The target is RsfS, a ribosomal silencing factor from Bacteroidota. Its binding site spans a β-sheet face and the neighbouring loops and helices, mixing hydrophobic side chains with acidic ones.

Target sequence: MTKKTVSTDTLLSAILHELSQIKARDIVLMDLRGIESAVCSYFVVCTGNSSTHVHSIAGQVEKQVSRTTGERPWHVEGADNAQWVLMDYADIVVHVFQEATRQFYDLESLWGDAKITRIEEEA

Starting minibinder, 71 residues: MINFKEIAKRIFIIIKKFEYLYLFFPFLRFLYKRFLSINKDDDEDSKEEDLKKLNKTLDRIEKKLEKKAKQ

A model of the two together, with the target as the first chain:
Amino acid sequence: MTKKTVSTDTLLSAILHELSQIKARDIVLMDLRGIESAVCSYFVVCTGNSSTHVHSIAGQVEKQVSRTTGERPWHVEGADNAQWVLMDYADIVVHVFQEATRQFYDLESLWGDAKITRIEEEA
Amino acid sequence: MINFKEIAKRIFIIIKKFEYLYLFFPFLRFLYKRFLSINKDDDEDSKEEDLKKLNKTLDRIEKKLEKKAKQ
Repeated sequence: MTKKTVSTDTLLSAILHELSQIKARDIVLMDLRGIESAVCSYFVVCTGNSSTHVHSIAGQVEKQVSRTTGERPWHVEGADNAQWVLMDYADIVVHVFQEATRQFYDLESLWGDAKITRIEEEA
Repeated sequence: MINFKEIAKRIFIIIKKFEYLYLFFPFLRFLYKRFLSINKDDDEDSKEEDLKKLNKTLDRIEKKLEKKAKQ
């Protein structure tokens, strides 16, 4: 399953960079390492402006992170309707939402015991 | 004790029960694929810990879905 990988920090930086480049909104890093039962180390959560933008965000992240780090997601879910696209990078899971879907499921509240960092939206 | 068959049954039951809430489908599919990965002849110590984490994540998810089903 796994290829040679970069460090988690390198992968995380690459993902966050690409999200900023394609203008994903409300980018949040959720550090789950303090949660004993967590299935990964980080969630990265962001919002696209439309289903088209959500689809583009997911596609650009996958394409550019592969080019720069060699890492591809183990699985990608939800890309067809693009209301919530989940990209599983093993230690990092990226969640790209439309705003209404993000508010409805509110992952930040569901994992409210995580350390949350809000990422600067403008360079 | 974490029982592999019980976890598999639990994931299946949650998927069938909440199948009509398709907006949550990406997360359930993600968990199912993680479960399948655990099932592929990993060592027993790693498998048990991963199943524990999955089971507790299912606790959080099931509680959330129950609330949404009432709304």

All structures and binding outcomes here come from computed models, with nothing measured. Initially, binder helix 2 lies across the sheet around target Trp84 and Leu86, while helix 3 runs from target Ser37 past Trp111 to Phe104. Each candidate is made from, and compared with, the baseline, meaning the best design so far. Substituted residues always belong to the binder, and the partners they touch to the target.

The first candidate combines Arg34→Val and Arg60→His. Arg34 forms a salt bridge with Asp88 and hydrogen bonds to the backbone of Val39 and Ala90. Arg60 pairs with Asp113, bonds to the Leu110 backbone and rests on Trp111. Where these substitutions are made, predicted affinity drops sharply. No reliable bound arrangement emerges. Losing two charge pairs and their accompanying hydrogen bonds is a plausible cause, though the arginines' shares cannot be separated.

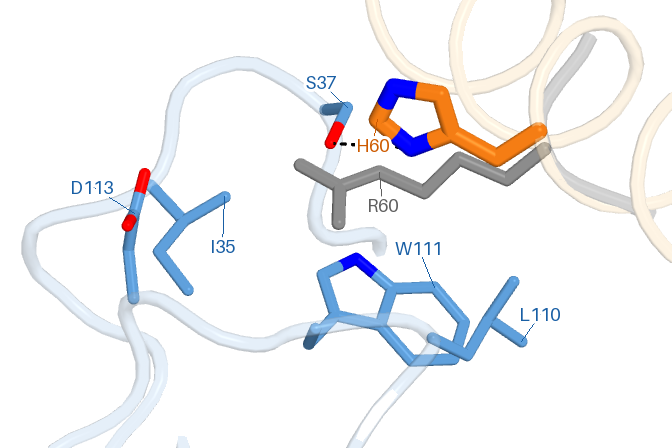
Arg60→His is shown with the old side chain gray, the new one orange, and target residues including Leu110, Trp111 and Asp113 blue. In every panel, a dashed line is a polar contact in that particular model; the text goes by what most predictions agree on, which may be fewer bonds.

Next come Phe27→Ala and Lys53→His. Phe27 sits among Phe43, Trp84, Leu86, His95 and Trp111, while Lys53 touches target Ser37. With this pair, affinity is expected to decrease greatly. The binder cannot be placed with confidence, but alanine's methyl group would presumably leave the aromatic pocket largely empty.

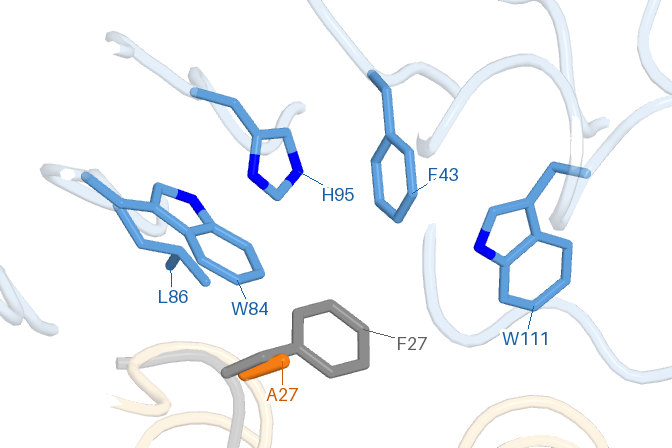
Phe27→Ala is shown among target Phe43, Trp84, Leu86, His95 and Trp111.

Ser37→Leu and Glu44→Pro change binder positions in helices 2 and 3, respectively, that have no consistent contact with the target. This mutant is predicted to be affinity-enhancing and becomes the baseline. Leu37 now lies against Trp74 and His75, whereas Pro44 stays out of the interface. The added hydrophobic contact is the likelier explanation, although proline could affect the binder's own fold.

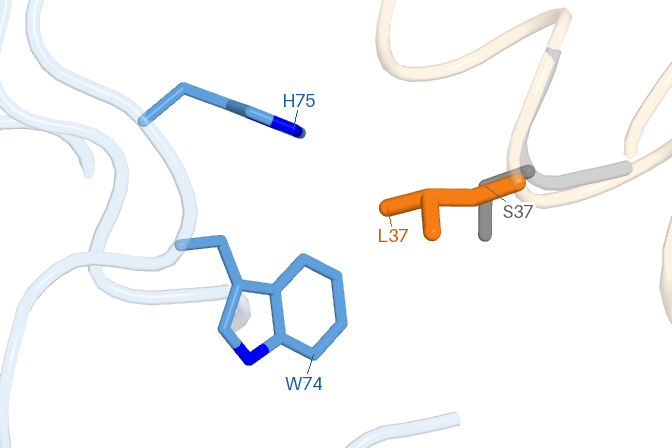
Binder Ser37→Leu appears beside target Trp74 and His75.

Phe27→Leu and Leu37→Pro alter the ring in the aromatic pocket and the leucine on Trp74 and His75. The resulting binder is predicted to underperform the baseline by a wide margin. Leu27 reaches only Trp84 and Trp111, and Pro37 has no lasting partner. Binder Arg34 also loses Trp74, and binder Ile61 loses Trp111. Leucine probably underfills the pocket, while proline, lacking a backbone NH, may distort helix 2.

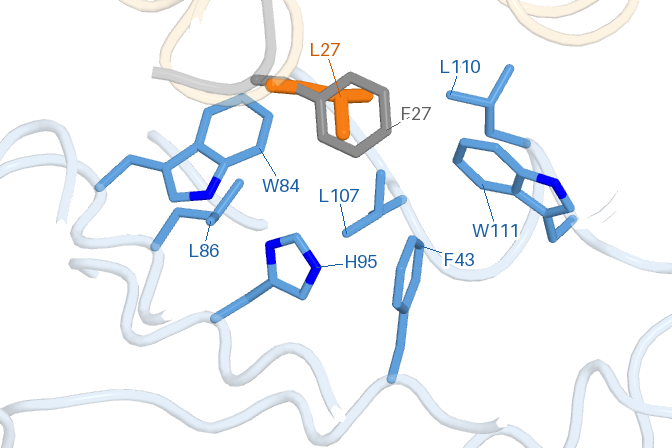
Phe27→Leu is shown with target residues including Phe43, Trp84, His95 and Trp111.

The next candidate carries Leu23→Glu and Lys68→Leu. Leu23 touches Gln83 and Tyr105, bonding to the latter through its backbone, and Lys68 leans on Phe104 and bonds to that residue's backbone. Where both are replaced, computed affinity climbs, so both substitutions carry forward. Glu23 hydrogen bonds to Gln83 and contacts Thr101 and Tyr105, while Leu68 covers Phe104 and Tyr105. A polar group near glutamine and a hydrophobic one against two rings could each help, apparently outweighing binder Ile61's lost contact with Trp111.

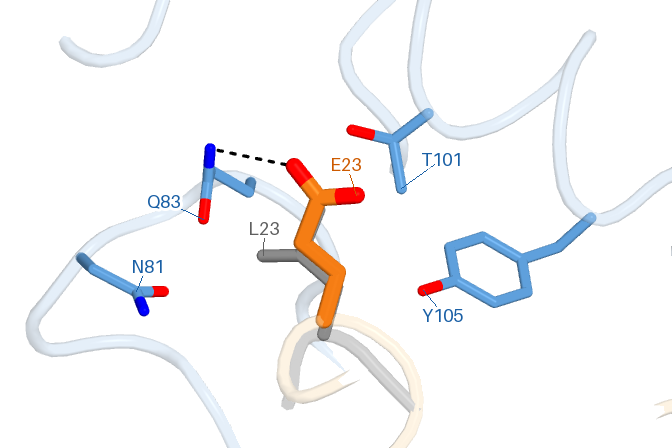
Leu23→Glu appears with target Asn81, Gln83, Thr101 and Tyr105.

Glu23→Ile and Phe24→Lys replace that glutamate beside Gln83 and a ring lying on Trp84 and Tyr105. With these changes, modelled affinity stays roughly put, and the baseline is retained. Ile23 only grazes Asn81, Lys24 meets Gln83, and binder Pro26 leaves Gly78. However, binder Phe25 takes over Trp84 and Tyr105, and binder Ile61 regains Trp111, so a rearrangement may be compensating for the losses.

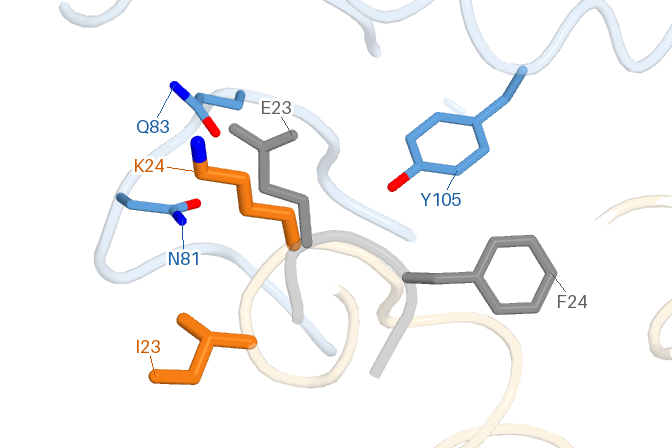
Glu23→Ile and Phe24→Lys are shown near target Asn81, Gln83 and Tyr105, with the old binder superimposed on the new pose.

Now take Lys33→Asp with Ile61→Lys. Lys33 contacts His75 and forms a salt bridge with Glu77, while Ile61 just brushes Leu110. The prediction classes this mutant as strongly affinity-reducing. There is no dependable complex to inspect, but aspartate could repel Glu77, and lysine would bring a charge close to hydrophobic Leu110 and Trp111.

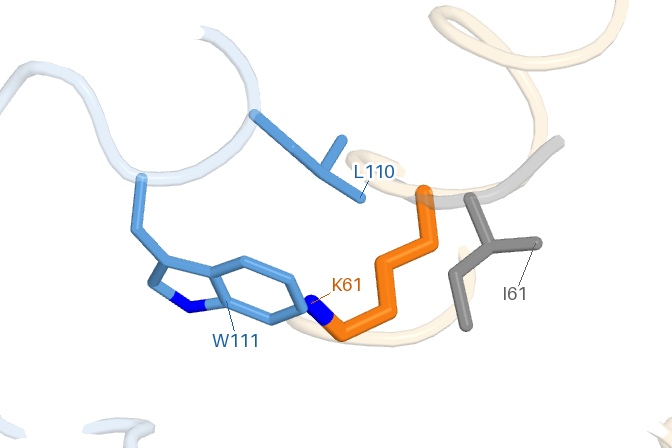
Ile61→Lys appears near target Leu110 and Trp111, with the variant superimposed on the earlier design's pose.

Phe30→Tyr comes with Leu68→Lys. Phe30 nestles against Val39, Leu86, Asp88 and Val93, and Leu68 against Phe104 and Tyr105. This binder is expected to underperform the baseline. Tyr30 keeps the same neighbours, while Lys68 recovers its bond to the Phe104 backbone but gives up Tyr105. Binder Lys64 trades packing against Tyr105 for a salt bridge with Asp106, among other shifts. Poorer coverage of Tyr105 may be responsible, as may a hydroxyl in a mostly nonpolar patch.

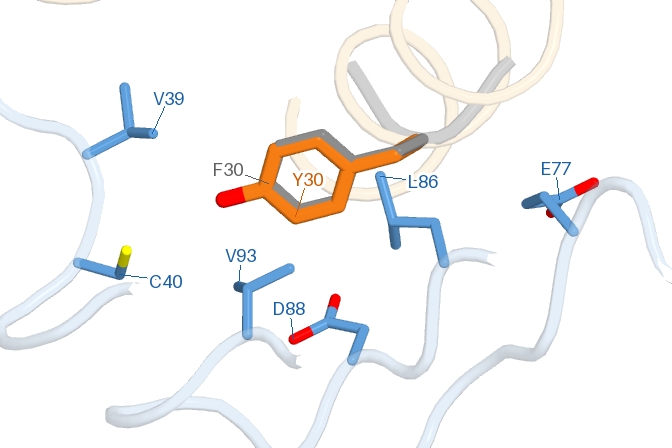
Phe30→Tyr is shown with target residues including Val39, Leu86, Asp88 and Val93.

Another candidate pairs Phe24→Met with Lys64→His. Phe24 rests on Trp84 and Tyr105. Lys64 touches Tyr105 and Leu110 and hydrogen bonds to Ser109 and the Tyr105 backbone. Where these substitutions are made, predicted affinity rises, giving a new baseline. Met24 keeps both aromatic partners, and His64 retains only Leu110 and the backbone bond. With no new partners, the contacts do not explain the gain.

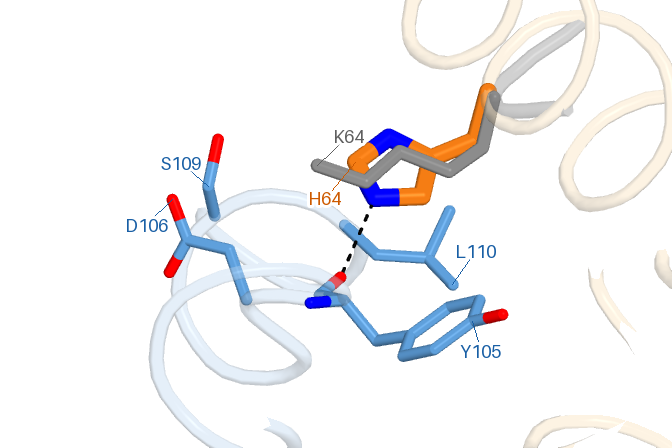
Lys64→His appears beside target Tyr105, Asp106, Ser109 and Leu110.

Glu23→Tyr and Lys53→Leu follow. In this baseline, Glu23 contacts Gln83 and Thr101 and hydrogen bonds to Tyr105, while Lys53 touches target Ser37. Given this pair, affinity is predicted to decrease. Leu53 keeps its partner and binder Thr57 picks up Val39, but Tyr23 hardly reaches Tyr105. The loss of the glutamate's interactions seems the likelier cause.

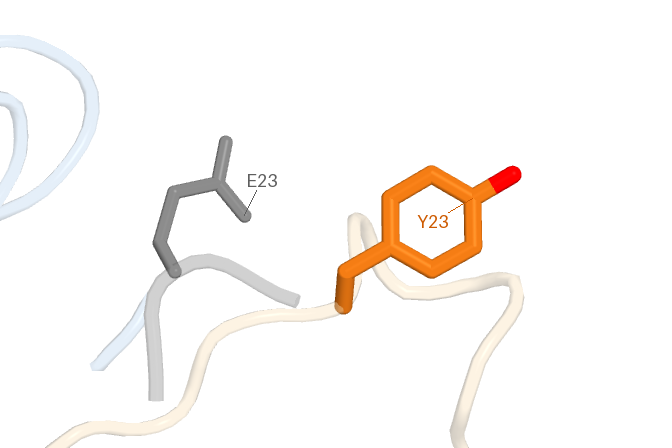
Glu23→Tyr is shown with the old binder superimposed on the new pose and no target residue close enough to draw.

Arg29→Asn and Phe30→Trp change an arginine paired with Glu77 and the ring over Val39, Leu86, Asp88 and Val93. This mutant's computed classification is affinity-reducing. Asn29 still touches Glu77, without the salt bridge. Trp30 adds Phe43 and a hydrogen bond to Asp88, but binder Phe27 loses Phe43 and Leu86, and binder Arg34 loses Trp74. The larger ring may gain its contacts at its neighbours' expense, compounding the missing charge pair.

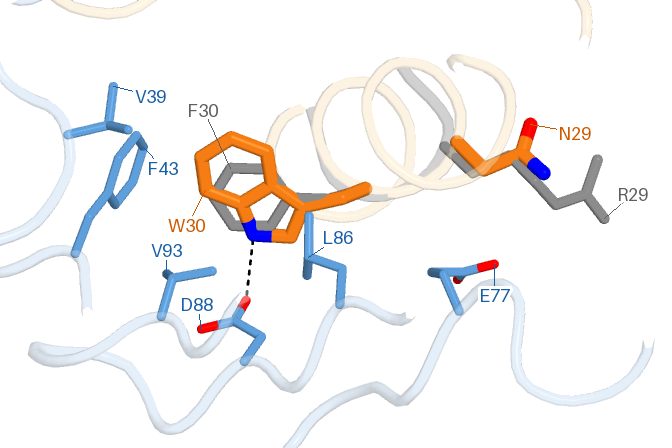
Phe30→Trp and Arg29→Asn appear with target Val39, Phe43, Glu77, Leu86, Asp88 and Val93.

Consider Pro26→Val with Glu49→Ile. Pro26 lies against Glu77 and Gly78, and Glu49 has no persistent partner. The binder with these substitutions roughly matches the baseline in predicted affinity and is not adopted. Val26 keeps Glu77 and exchanges Gly78 for Trp84 and Leu86, apparently an even trade, while Ile49 makes no stable contact.

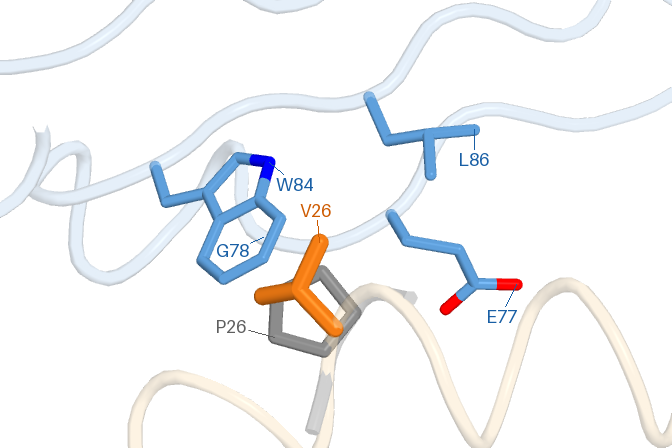
Pro26→Val is shown beside target Glu77, Gly78, Trp84 and Leu86.

Glu23→Arg and Phe30→Leu revisit the glutamate by Gln83, Thr101 and Tyr105 and the ring spanning Val39, Leu86, Asp88 and Val93. Where both are made, modelled affinity falls steeply. Arg23 finds no regular partner, and Leu30 no longer reaches Val39, although binder Thr57 now does. Binder Glu49 also sits near the like-charged target Glu36. Lost interactions at position 23 and thinner packing at position 30 could both contribute.

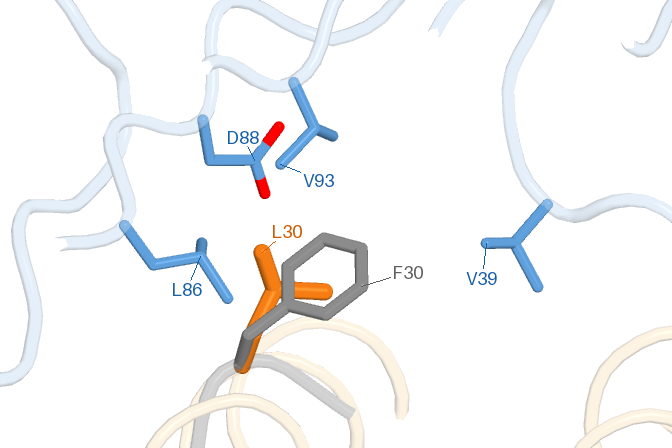
Phe30→Leu appears among target Val39, Leu86, Asp88 and Val93.

Met24→Leu is paired with Arg34→Ala. Met24 contacts Trp84 and Tyr105, while Arg34 engages Asp88, Trp74 and the backbone of Val39 and Ala90. In this case, affinity is expected to decrease severely. Leu24 keeps the same partners, but Ala34 holds none of the arginine's. Binder Leu21 also loses its backbone bond to Tyr105, and binder Lys33 its packing against Glu77. Removing the arginine is the probable main cause, consistent with the candidate containing Arg34→Val.

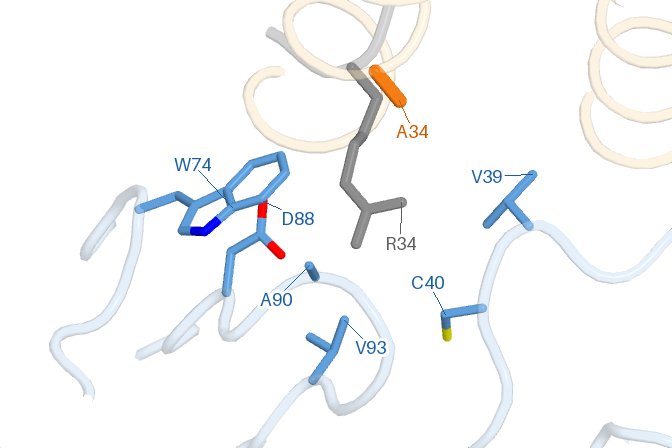
Arg34→Ala is shown with target residues including Val39, Trp74, Asp88 and Ala90.

Leu21→Phe and Phe27→Tyr involve a loop residue on Phe104 and Tyr105 and the ring surrounded by Phe43, Trp84, Leu86, His95 and Trp111. This mutant is predicted to be affinity-enhancing and becomes the baseline. Phe21 keeps both partners and its backbone bond to Tyr105. Tyr27 still fills the pocket, now meeting Trp111 through a hydrogen bond. That bond, the broader aromatic surface at position 21, or both may account for the gain.

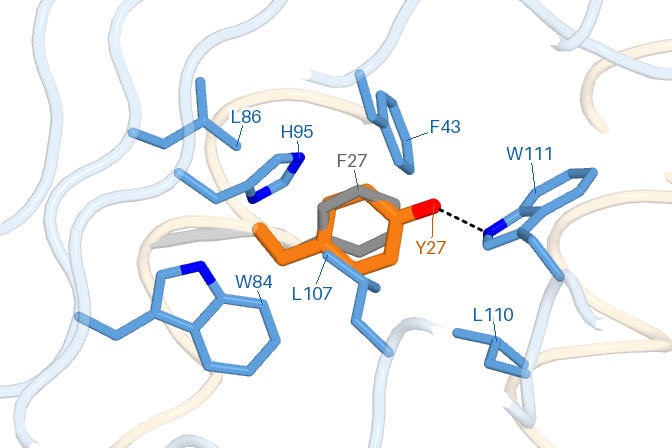
Phe27→Tyr appears with target residues including Phe43, Trp84, Leu86, His95 and Trp111.

Pro26→Val is also tried with Ser46→Val. Pro26 still touches Glu77 and Gly78, and Ser46 has no sustained target contact. This binder is predicted to be about level with the baseline, which stays. Val26 again reaches Trp84 and Leu86, and Val46 remains off the interface. Elsewhere in the binder, His64 gains Ser109, but Tyr27 loses Leu86 and His95, and Phe21 its bond to Tyr105. These changes plausibly cancel.

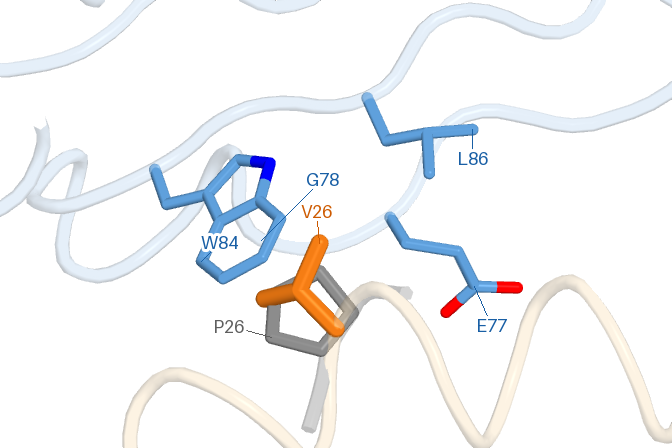
Pro26→Val is drawn with target Glu77, Gly78, Trp84 and Leu86.

The best design overall is therefore the candidate that introduces Leu21→Phe and Phe27→Tyr, on top of Leu23→Glu, Phe24→Met, Ser37→Leu, Glu44→Pro, Lys64→His and Lys68→Leu. It is predicted to bind far better than the start, with a confidently modelled interface.

Final sequence: MINFKEIAKRIFIIIKKFEYFYEMFPYLRFLYKRFLLINKDDDPDSKEEDLKKLNKTLDRIEKHLEKLAKQ

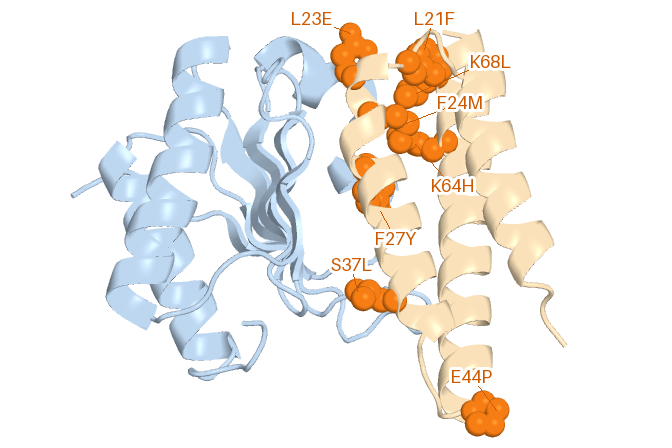
The whole final complex shows the target in pale blue and the binder in pale orange, with side chains that differ from the start as orange spheres.

For this target, the predictions favor an aromatic core on binder helix 2: tyrosine or phenylalanine at position 27, in the pocket bounded by target Phe43, Trp84 and Trp111, and phenylalanine at 30, over target Val39 and Leu86. Around that core, they favor keeping basic side chains opposite the target's acids, with Arg29 and Lys33 at Glu77, Arg34 at Asp88, and Arg60 at Asp113.

At the edges, the favored binder places Leu37 on target Trp74, Met24 on Trp84 and Tyr105, and Phe21 and Leu68 on Phe104 and Tyr105. Binder Glu23 and His64 supply hydrogen bonds to Tyr105, and position 26 tolerates proline or valine.

The predictions argue against shrinking binder residues 27 or 34, replacing Phe30 with leucine, tyrosine or tryptophan, putting tyrosine or arginine at 23, placing proline at 37, or facing target Glu77 with an acid. Because every candidate changes two residues, each of these single-position preferences remains an inference.